The problem here is a mixed surface. The target is EutS, a bacterial microcompartment shell protein, and the site is mostly β-strand. At its center lie greasy side chains: Ile22, Ile33, Ile41, Ile43, Phe69 and Val78. Around them sit polar groups, including Thr17, Thr47, Lys110 and Ser111, and a charged lysine, Lys32. A binder has to cover the grease without leaving the polar rim unsatisfied. Ours is a 76-residue helical minibinder. Every structure and every change in binding described here is computed; nothing has been measured.

Target, EutS: MNKERIIQEFVPGKQVTLAHLIAHPGEELAKKIGVPDAGAIGIMTLTPGETAMIAGDLAMKAADVHIGFLDRFSGALVIYGTVGAVEEALLQTVSGLGRLLNFTLCELTKS
Starting binder: SEESAEAVFLILLESGNPEPITIFLKEVKEIIKKEGLSSEEYLRAFRRVYEEAVRENGGNEFKDEALKALEEILSS

Here is the predicted structure of the unmutated complex.
């Protein structure tokens, strides 16, 4: 059964569009988020954009990570911490959005 | 803010995934229109981010596609 199609017909636009982990980010990116020594940076992009606040709360409760920034403009949440912490936070947040708010999910990618 | 959007664009540019960058740019365009912001200013900012990313880490097919999407979405 295609549960995603049913949800799209009644509550359109609830989805995680990206979940991505960057191990040992380059200098330019680390500078833009103010964390030059971070082991990893994680990003999620979400629709609707205000979901970024909920995702940030879920991420911080799931693992020892810090918010780099939250942006309702883009629907973005950027977190940082150790590679393991960021990975755990991203996985738990994606899972939580799916279970608690019925979001369409995406796979975690890494670089 | 423009600075936050630049960071997101850079992350997406280096991710190698073309679909999220298109979605992101369309969302930025809608917010620019809704808030009465300058699409030309954002286009110039993102173009600068692209140029710095290519200079620092090299170009590739995804970055070429991203630049094309940037020009198509924000200059129209």
């Amino acid at each position: 059964m295609n549960k995603e199609r049913i949800i799209q017909e009644f509550v359109p636009g609830k989805q995680v569009t990206l979940a991505h982990l960057i191990a040992h980010p380059g200098e330019e990116l680390a500078k833009k988020i103010g964390v030059p020594d971070a082991g990893a940076i994680g990003i999620m992009t979400l629709t609707p954009g205000e979901t970024a606040m909920i995702a940030g709360d879920l991420a911080m409760k799931a693992a020892d990570v810090h918010i780099g920034f939250l942006d309702r403009f883009s629907g973005a949440l950027v977190i940082y911490g150790t590679v393991g912490a960021v990975e755990e936070a991203l996985l738990q947040t994606v899972s939580g959005l799916g279970r608690l708010l019925n979001f369409t999910l995406c796979e975690l990618t890494k670089s | 803010s423009e600075e936050s959007a630049e960071a997101v664009f850079l992350i997406l540019l280096e991710s190698g995934n073309p679909e999220p960058i298109t979605i992101f740019l369309k969302e930025v365009k809608e917010i620019i229109k809704k808030e009465g912001l300058s699409s030309e200013e954002y286009l110039r900012a993102f173009r600068r981010v692209y140029e710095e990313a290519v200079r620092e880490n090299g170009g590739n097919e995804f970055k070429d596609e991203a630049l094309k999407a940037l020009e198509e979405i924000l200059s129209s």

Variant 1: S4T/L12E

We begin with two replacements in the binder's first helix. Ser4, near its start, becomes threonine, and Leu12, further along, becomes glutamate. The starting design has no reliable modelled pose, so we can't say what either old residue touches.

The pair is computed to be unfavorable, and the starting design remains the incumbent. The variant has no dependable pose either, so the contacts can't explain the result. All we can note is that L12E swaps a greasy side chain for a charged one.

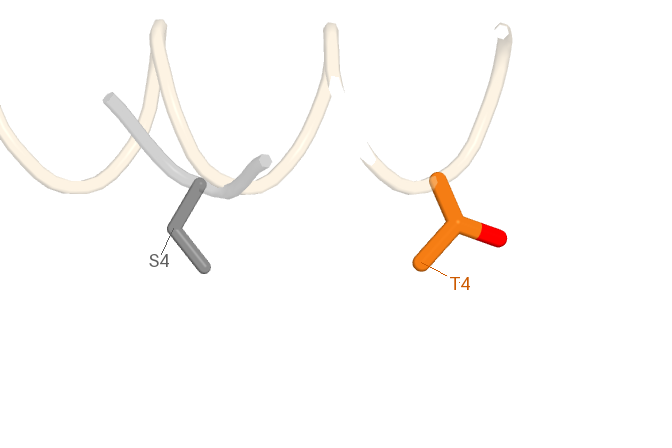
S4T, with the old binder laid onto the new pose, the old side chain in gray and the new one in orange; no target residue, which would be blue, is close enough to be drawn. Dashes in these pictures mark polar contacts in a single prediction; the discussion ignores those that don't recur across predictions.

Variant 2: S15A

Ser15 sits near the end of helix 1. This replacement trims its hydroxyl to leave alanine, and again the old contacts are unknown.

Predicted binding is essentially unchanged, so the serine stays. With no trustworthy pose before or after, this says little about what the hydroxyl does at the interface.

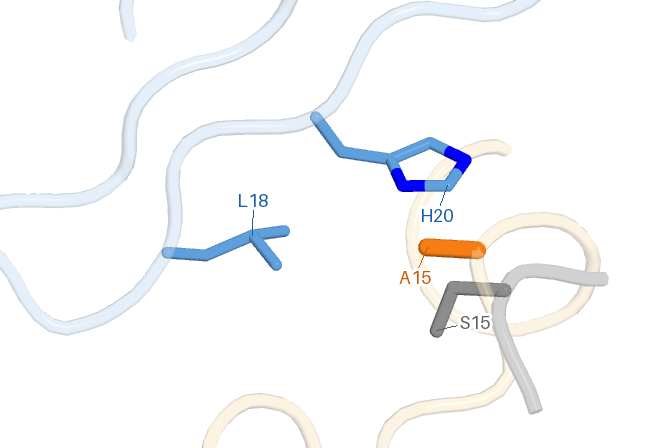
S15A, with the target's Leu18 and His20.

Variant 3: E27H/I31L

Now we move to helix 2. Glu27 becomes histidine, and Ile31, one turn along, becomes leucine. Neither old residue has a contact we can trust.

The pair is expected to enhance affinity by a large margin, and both replacements are carried forward. A confident pose now appears. His27 hydrogen-bonds to the target's Thr17 and to the backbone of Ser74, and lies against Thr17, Thr45 and Leu46. Leu31 rests on Ser74. Histidine probably suits this spot because it is polar enough to hydrogen-bond yet has a flat ring to pack. The two changes arrive together, though, so we can't divide the credit.

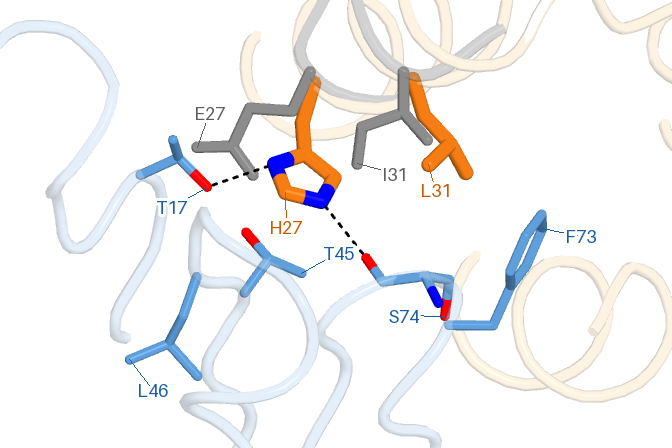
E27H and I31L, with the old binder laid onto the new pose, beside the target's Thr17, Thr45, Leu46, Phe73 and Ser74.

Variant 4: S15V/E56D

With a pose in hand, we return to Ser15. It touches the target's Ile22, and its backbone hydrogen-bonds to Ser111. It becomes valine. In helix 3, Glu56 forms a salt bridge with Lys32, and it becomes aspartate.

Predicted binding is much weaker, and the incumbent holds. Val15 gains contact with His20 and keeps Ile22, but the backbone bond to Ser111 is gone. Asp56 keeps the salt bridge. Elsewhere, the binder's Lys34 loses its hydrogen bond to Thr47. Perhaps the extra greasy contact doesn't repay the lost hydrogen bonds, but the pair leaves the blame unassigned.

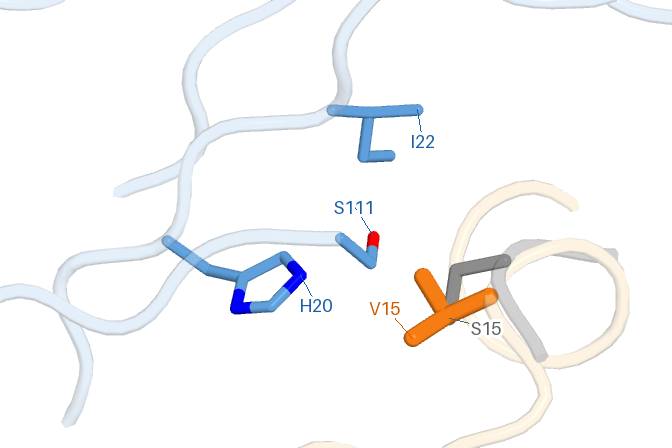
S15V, beside the target's His20, Ile22 and Ser111.

Variant 5: N17W/I23M

Asn17 is in the loop between helices 1 and 2. It touches His20 and Ser111, and its side chain hydrogen-bonds to the backbone of Lys110. It becomes tryptophan. Ile23, in helix 2, packs against Leu18 and becomes methionine.

Together they are expected to reduce affinity, so neither is kept. Trp17 still covers His20 and Ser111 but loses the bond to Lys110. Met23 makes only slight contact with Thr17 and Leu18. A likely reason is that tryptophan's bulk can't stand in for asparagine's polar group, though the weaker contact at 23 may matter too.

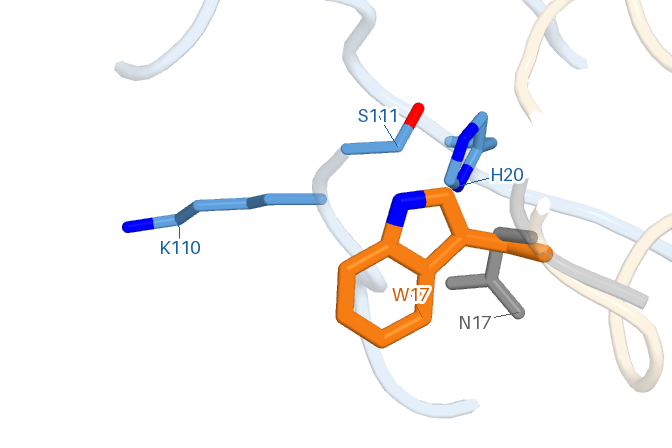
N17W, beside the target's His20, Lys110 and Ser111.

Variant 6: E14Y

Glu14, in helix 1, lies against the target's Leu29. Tyrosine takes its place.

This one is computed to be neutral, and the glutamate stays. Tyr14 keeps Leu29 and adds contact with Lys32. Meanwhile the binder's Glu56 now sits close to the target's Glu28, two like charges. That repulsion may cancel what the larger ring gains.

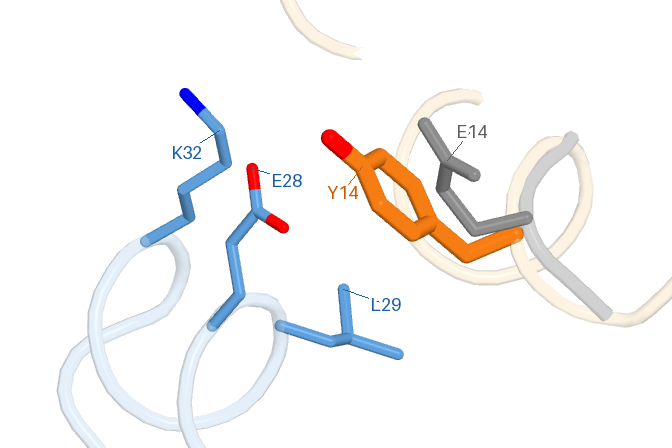
E14Y, beside the target's Glu28, Leu29 and Lys32.

Variant 7: I11M

Ile11 faces the greasy center from helix 1, touching Ile33 and Ile43. Here it becomes methionine, with nothing else altered.

Predicted binding is stronger, and Met11 joins the incumbent. It now reaches Ile33, Ile41, Ile43, Phe69 and Val78, while the neighboring Leu12 gains contact with His20. Methionine is long and flexible, which probably lets it cover more of this greasy patch than branched isoleucine does.

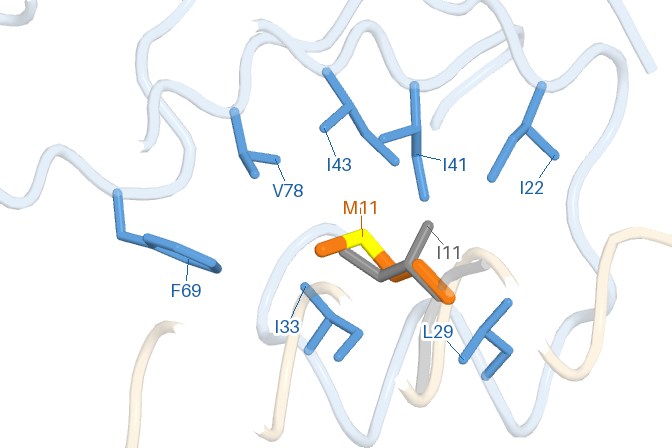
I11M, among the target's Ile22, Leu29, Ile33, Ile41, Ile43, Phe69 and Val78.

Variant 8: L12N/K34L

Leu12 packs against His20 and Ile43, and becomes asparagine. Lys34, in helix 2, only grazes Thr47, and becomes leucine.

The pair is computed to be strongly unfavorable, and the incumbent stands. The confident pose disappears, so there are no new contacts to read. A polar asparagine is a poor match for Ile43, which may be part of the story, but K34L isn't separated from it.

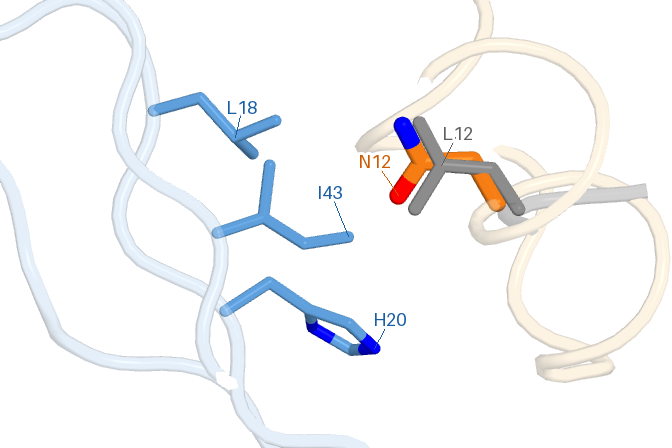
L12N, near the target's Leu18, His20 and Ile43.

Variant 9: L12Y

The same leucine, with the same contacts to His20 and Ile43, becomes tyrosine, this time alone.

Predicted binding is again much weaker, and Leu12 stays. The pose is lost once more, and here the loss belongs to a single replacement. Tyrosine is greasier than asparagine but far bulkier than leucine, so size may be the difficulty.

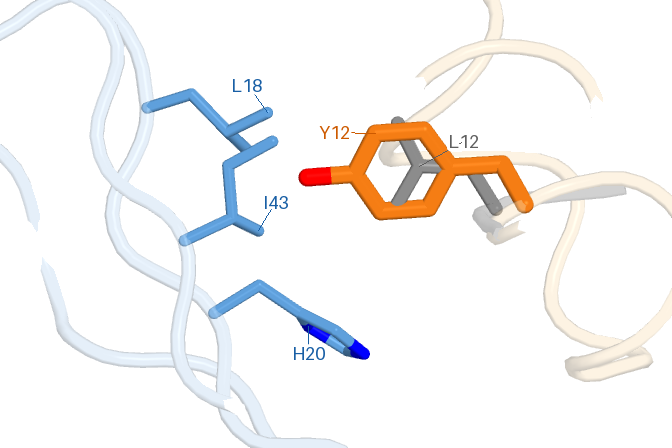
L12Y, near the target's Leu18, His20 and Ile43.

Variant 10: L37R/E56H

Leu37, in the loop after helix 2, packs against Phe73 and becomes arginine. Glu56, the salt-bridge partner of Lys32, becomes histidine.

The variant is expected to reduce affinity, and both old residues remain. Neither newcomer holds a steady contact with the target. The plain inference is that a greasy contact and a charge pair are both lost without replacement, but their shares can't be told apart.

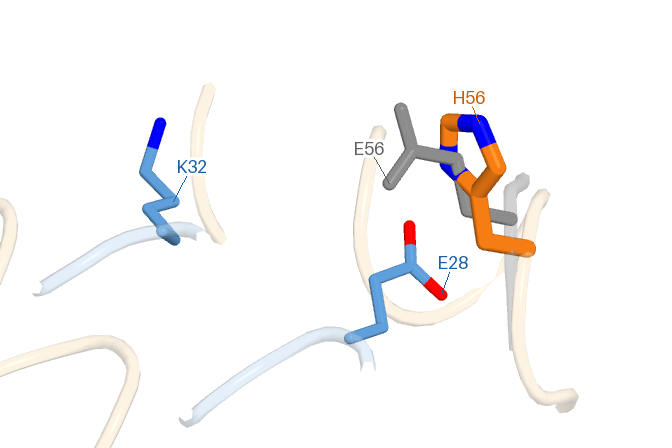
E56H, beside the target's Glu28 and Lys32.

Variant 11: M11V/S15Q

Met11, with its five greasy partners, becomes valine. Ser15, which touches Ile22, becomes glutamine.

Predicted binding drops sharply, and the incumbent is unchanged. Val11 reaches Leu29, Ile33 and Ile43 but gives up Ile41, Phe69 and Val78. Gln15 still touches Ile22. Further off, Leu12 loses His20, Asn17 loses its bond to Lys110, and Glu35 loses Phe73. Valine is probably too short to fill methionine's place, though S15Q may contribute.

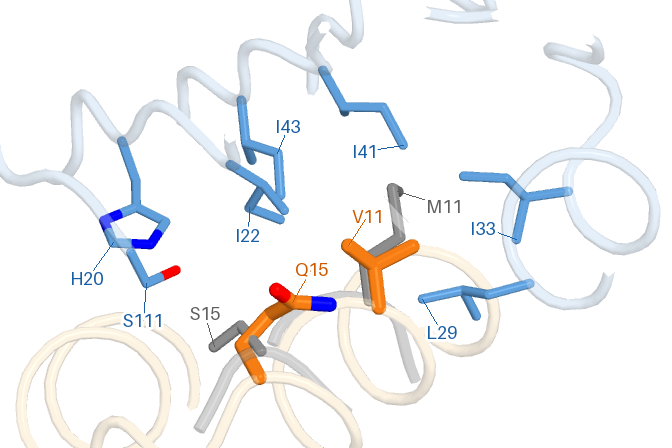
M11V and S15Q, among the target's His20, Ile22, Leu29, Ile33, Ile41, Ile43 and Ser111.

Variant 12: H27L/L31A

His27, with its hydrogen bonds to Thr17 and the Ser74 backbone, becomes leucine. Leu31, which packs against Phe73 and Ser74, becomes alanine.

Together they are computed to be strongly unfavorable, and neither is adopted. No confident pose survives. Leucine can't make histidine's hydrogen bonds, and alanine offers less surface than leucine; either loss, or both, could be responsible.

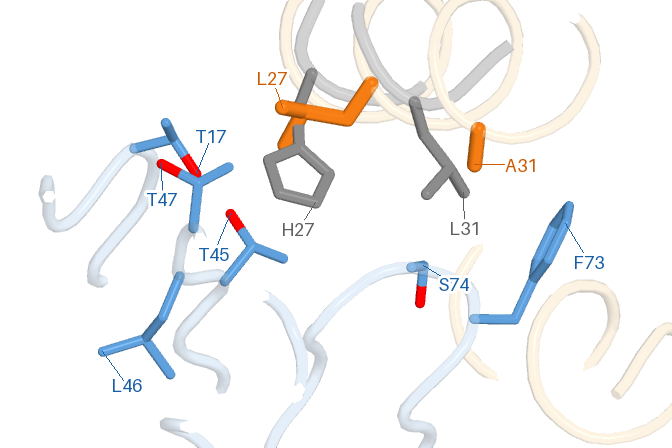
H27L and L31A, near the target's Thr17, Thr45, Leu46, Thr47, Phe73 and Ser74.

Variant 13: P20A/I23R

Pro20, at the start of helix 2, touches the target's His20 and becomes alanine. Ile23 packs against Leu18 and becomes arginine.

The pair is expected to enhance affinity, and both replacements enter the incumbent. Ala20 keeps His20. Arg23 keeps Leu18 and adds a hydrogen bond to the backbone of Glu107. Nearby, Ser15 regains its backbone bond to Ser111, Asn17 packs on His20, and Glu19 meets Thr109. Arginine's long chain can pack while its charged end hydrogen-bonds, a plausible source of the gain, but P20A isn't tested apart.

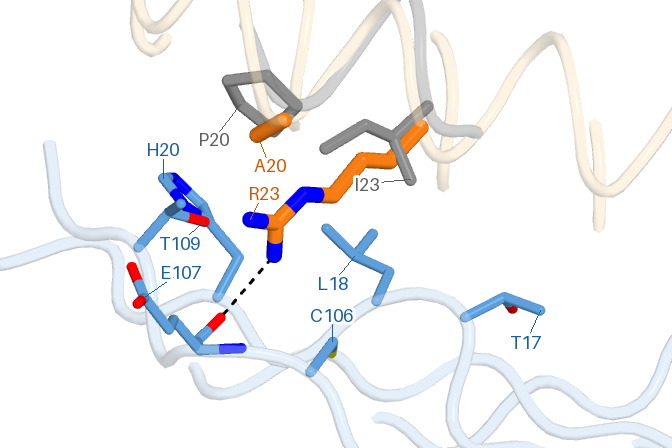
I23R and P20A, beside the target's Thr17, Leu18, His20, Cys106, Glu107 and Thr109.

Variant 14: H27R

His27 is tested alone, as arginine. The histidine contacts Thr17, Thr45 and Leu46, with hydrogen bonds to Thr17 and the Ser74 backbone.

Predicted binding is weaker, so histidine stays. Arg27 does hydrogen-bond to the backbones of Leu46 and Ser74, but it loses the bond to Thr17 and the packing on Thr45 and Leu46. The likely lesson is that hydrogen bonds alone don't replace the ring's packing.

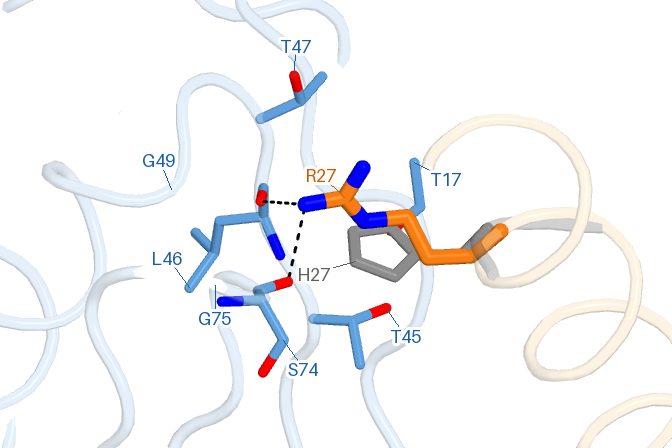
H27R, among the target's Thr17, Thr45, Leu46, Thr47, Gly49, Ser74 and Gly75.

Variant 15: S4I/A20Y

Ser4 touches Phe69 and Asp71 and hydrogen-bonds to Asp71. It becomes isoleucine. Ala20, against His20, becomes tyrosine.

The variant is computed to be highly unfavorable, and the incumbent holds. Ile4 keeps both neighbors but loses the hydrogen bond. Tyr20 adds Thr109, and Leu12 adds Leu18. Yet Val8 loses Phe69, and Asn17 loses both His20 and its bond to Lys110. The bulky tyrosine may disturb the nearby loop, though S4I could share the blame.

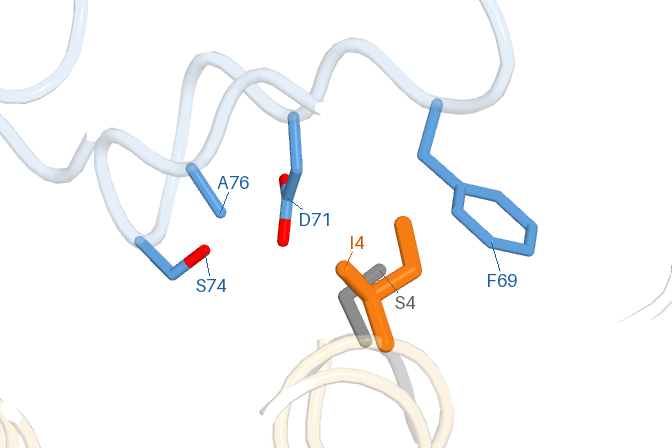
S4I, beside the target's Phe69, Asp71, Ser74 and Ala76.

Variant 16: N17L/F24Q

Asn17, packed on His20 and bonded to the Lys110 backbone, becomes leucine. Phe24, in helix 2, packs against Thr45 and becomes glutamine.

Predicted binding is much weaker, and neither replacement is kept. Leu17 touches His20 and Ser111 but can't make the bond to Lys110. Gln24 has only faint contact with Leu18 and Thr45. Ser15 also loses Ile22 and its backbone bond to Ser111. Losing a polar group at 17 and an aromatic one at 24 both look costly, but they aren't separated.

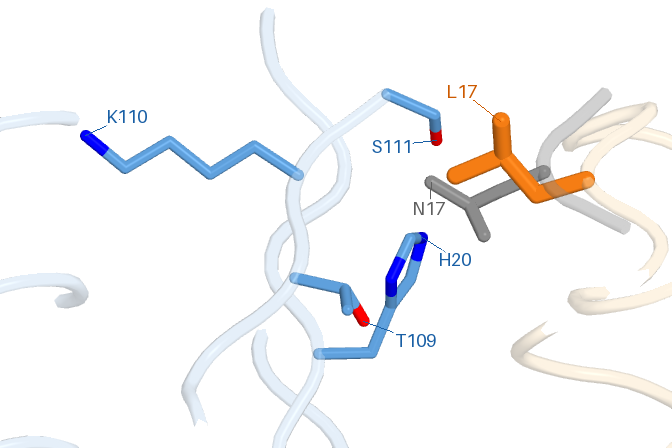
N17L, beside the target's His20, Thr109, Lys110 and Ser111.

Where the design ends up

The overall best is the incumbent from variant 13, carrying I11M, P20A, I23R, E27H and I31L. Its predicted binding is far stronger than the starting design's, and its modelled interface is confident.

Final binder: SEESAEAVFLMLLESGNPEAITRFLKHVKELIKKEGLSSEEYLRAFRRVYEEAVRENGGNEFKDEALKALEEILSS

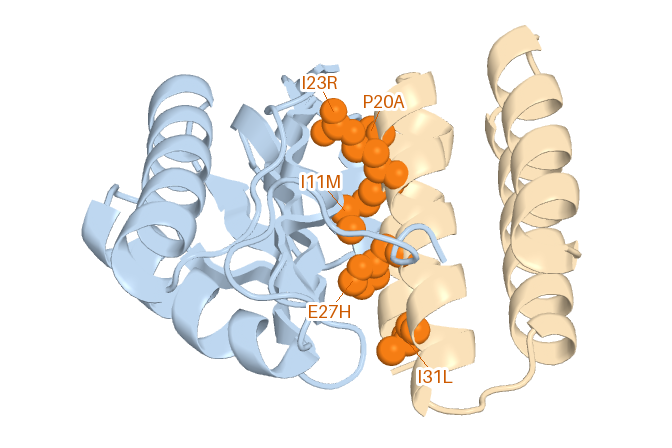
The whole final complex, with the target in pale blue, the binder in pale orange, and the side chains that differ from the start as orange spheres.

What this target wants from a binder

For the greasy center, the predictions favor a long, flexible, nonpolar side chain at binder position 11; methionine beats isoleucine there on its own. Position 12 favors leucine: tyrosine alone costs the pose, and the polar replacements fare badly in pairs.

Position 27 wants a side chain that both hydrogen-bonds and packs. Histidine does, and arginine alone is weaker. Position 17 appears to want asparagine's bond to the Lys110 backbone, since tryptophan and leucine both lose it, though each was tried with a partner. Arginine at 23 looks useful for reaching Glu107 while still covering Leu18, with the same caution.

Around the edge, the predictions support keeping Ser4 near Asp71, a greasy Leu37 on Phe73, and an acidic residue at 56 facing Lys32, though none of these is isolated. Position 14 seems tolerant. What to avoid is bulk or grease that costs a polar contact at the rim, and polar groups set against the greasy center.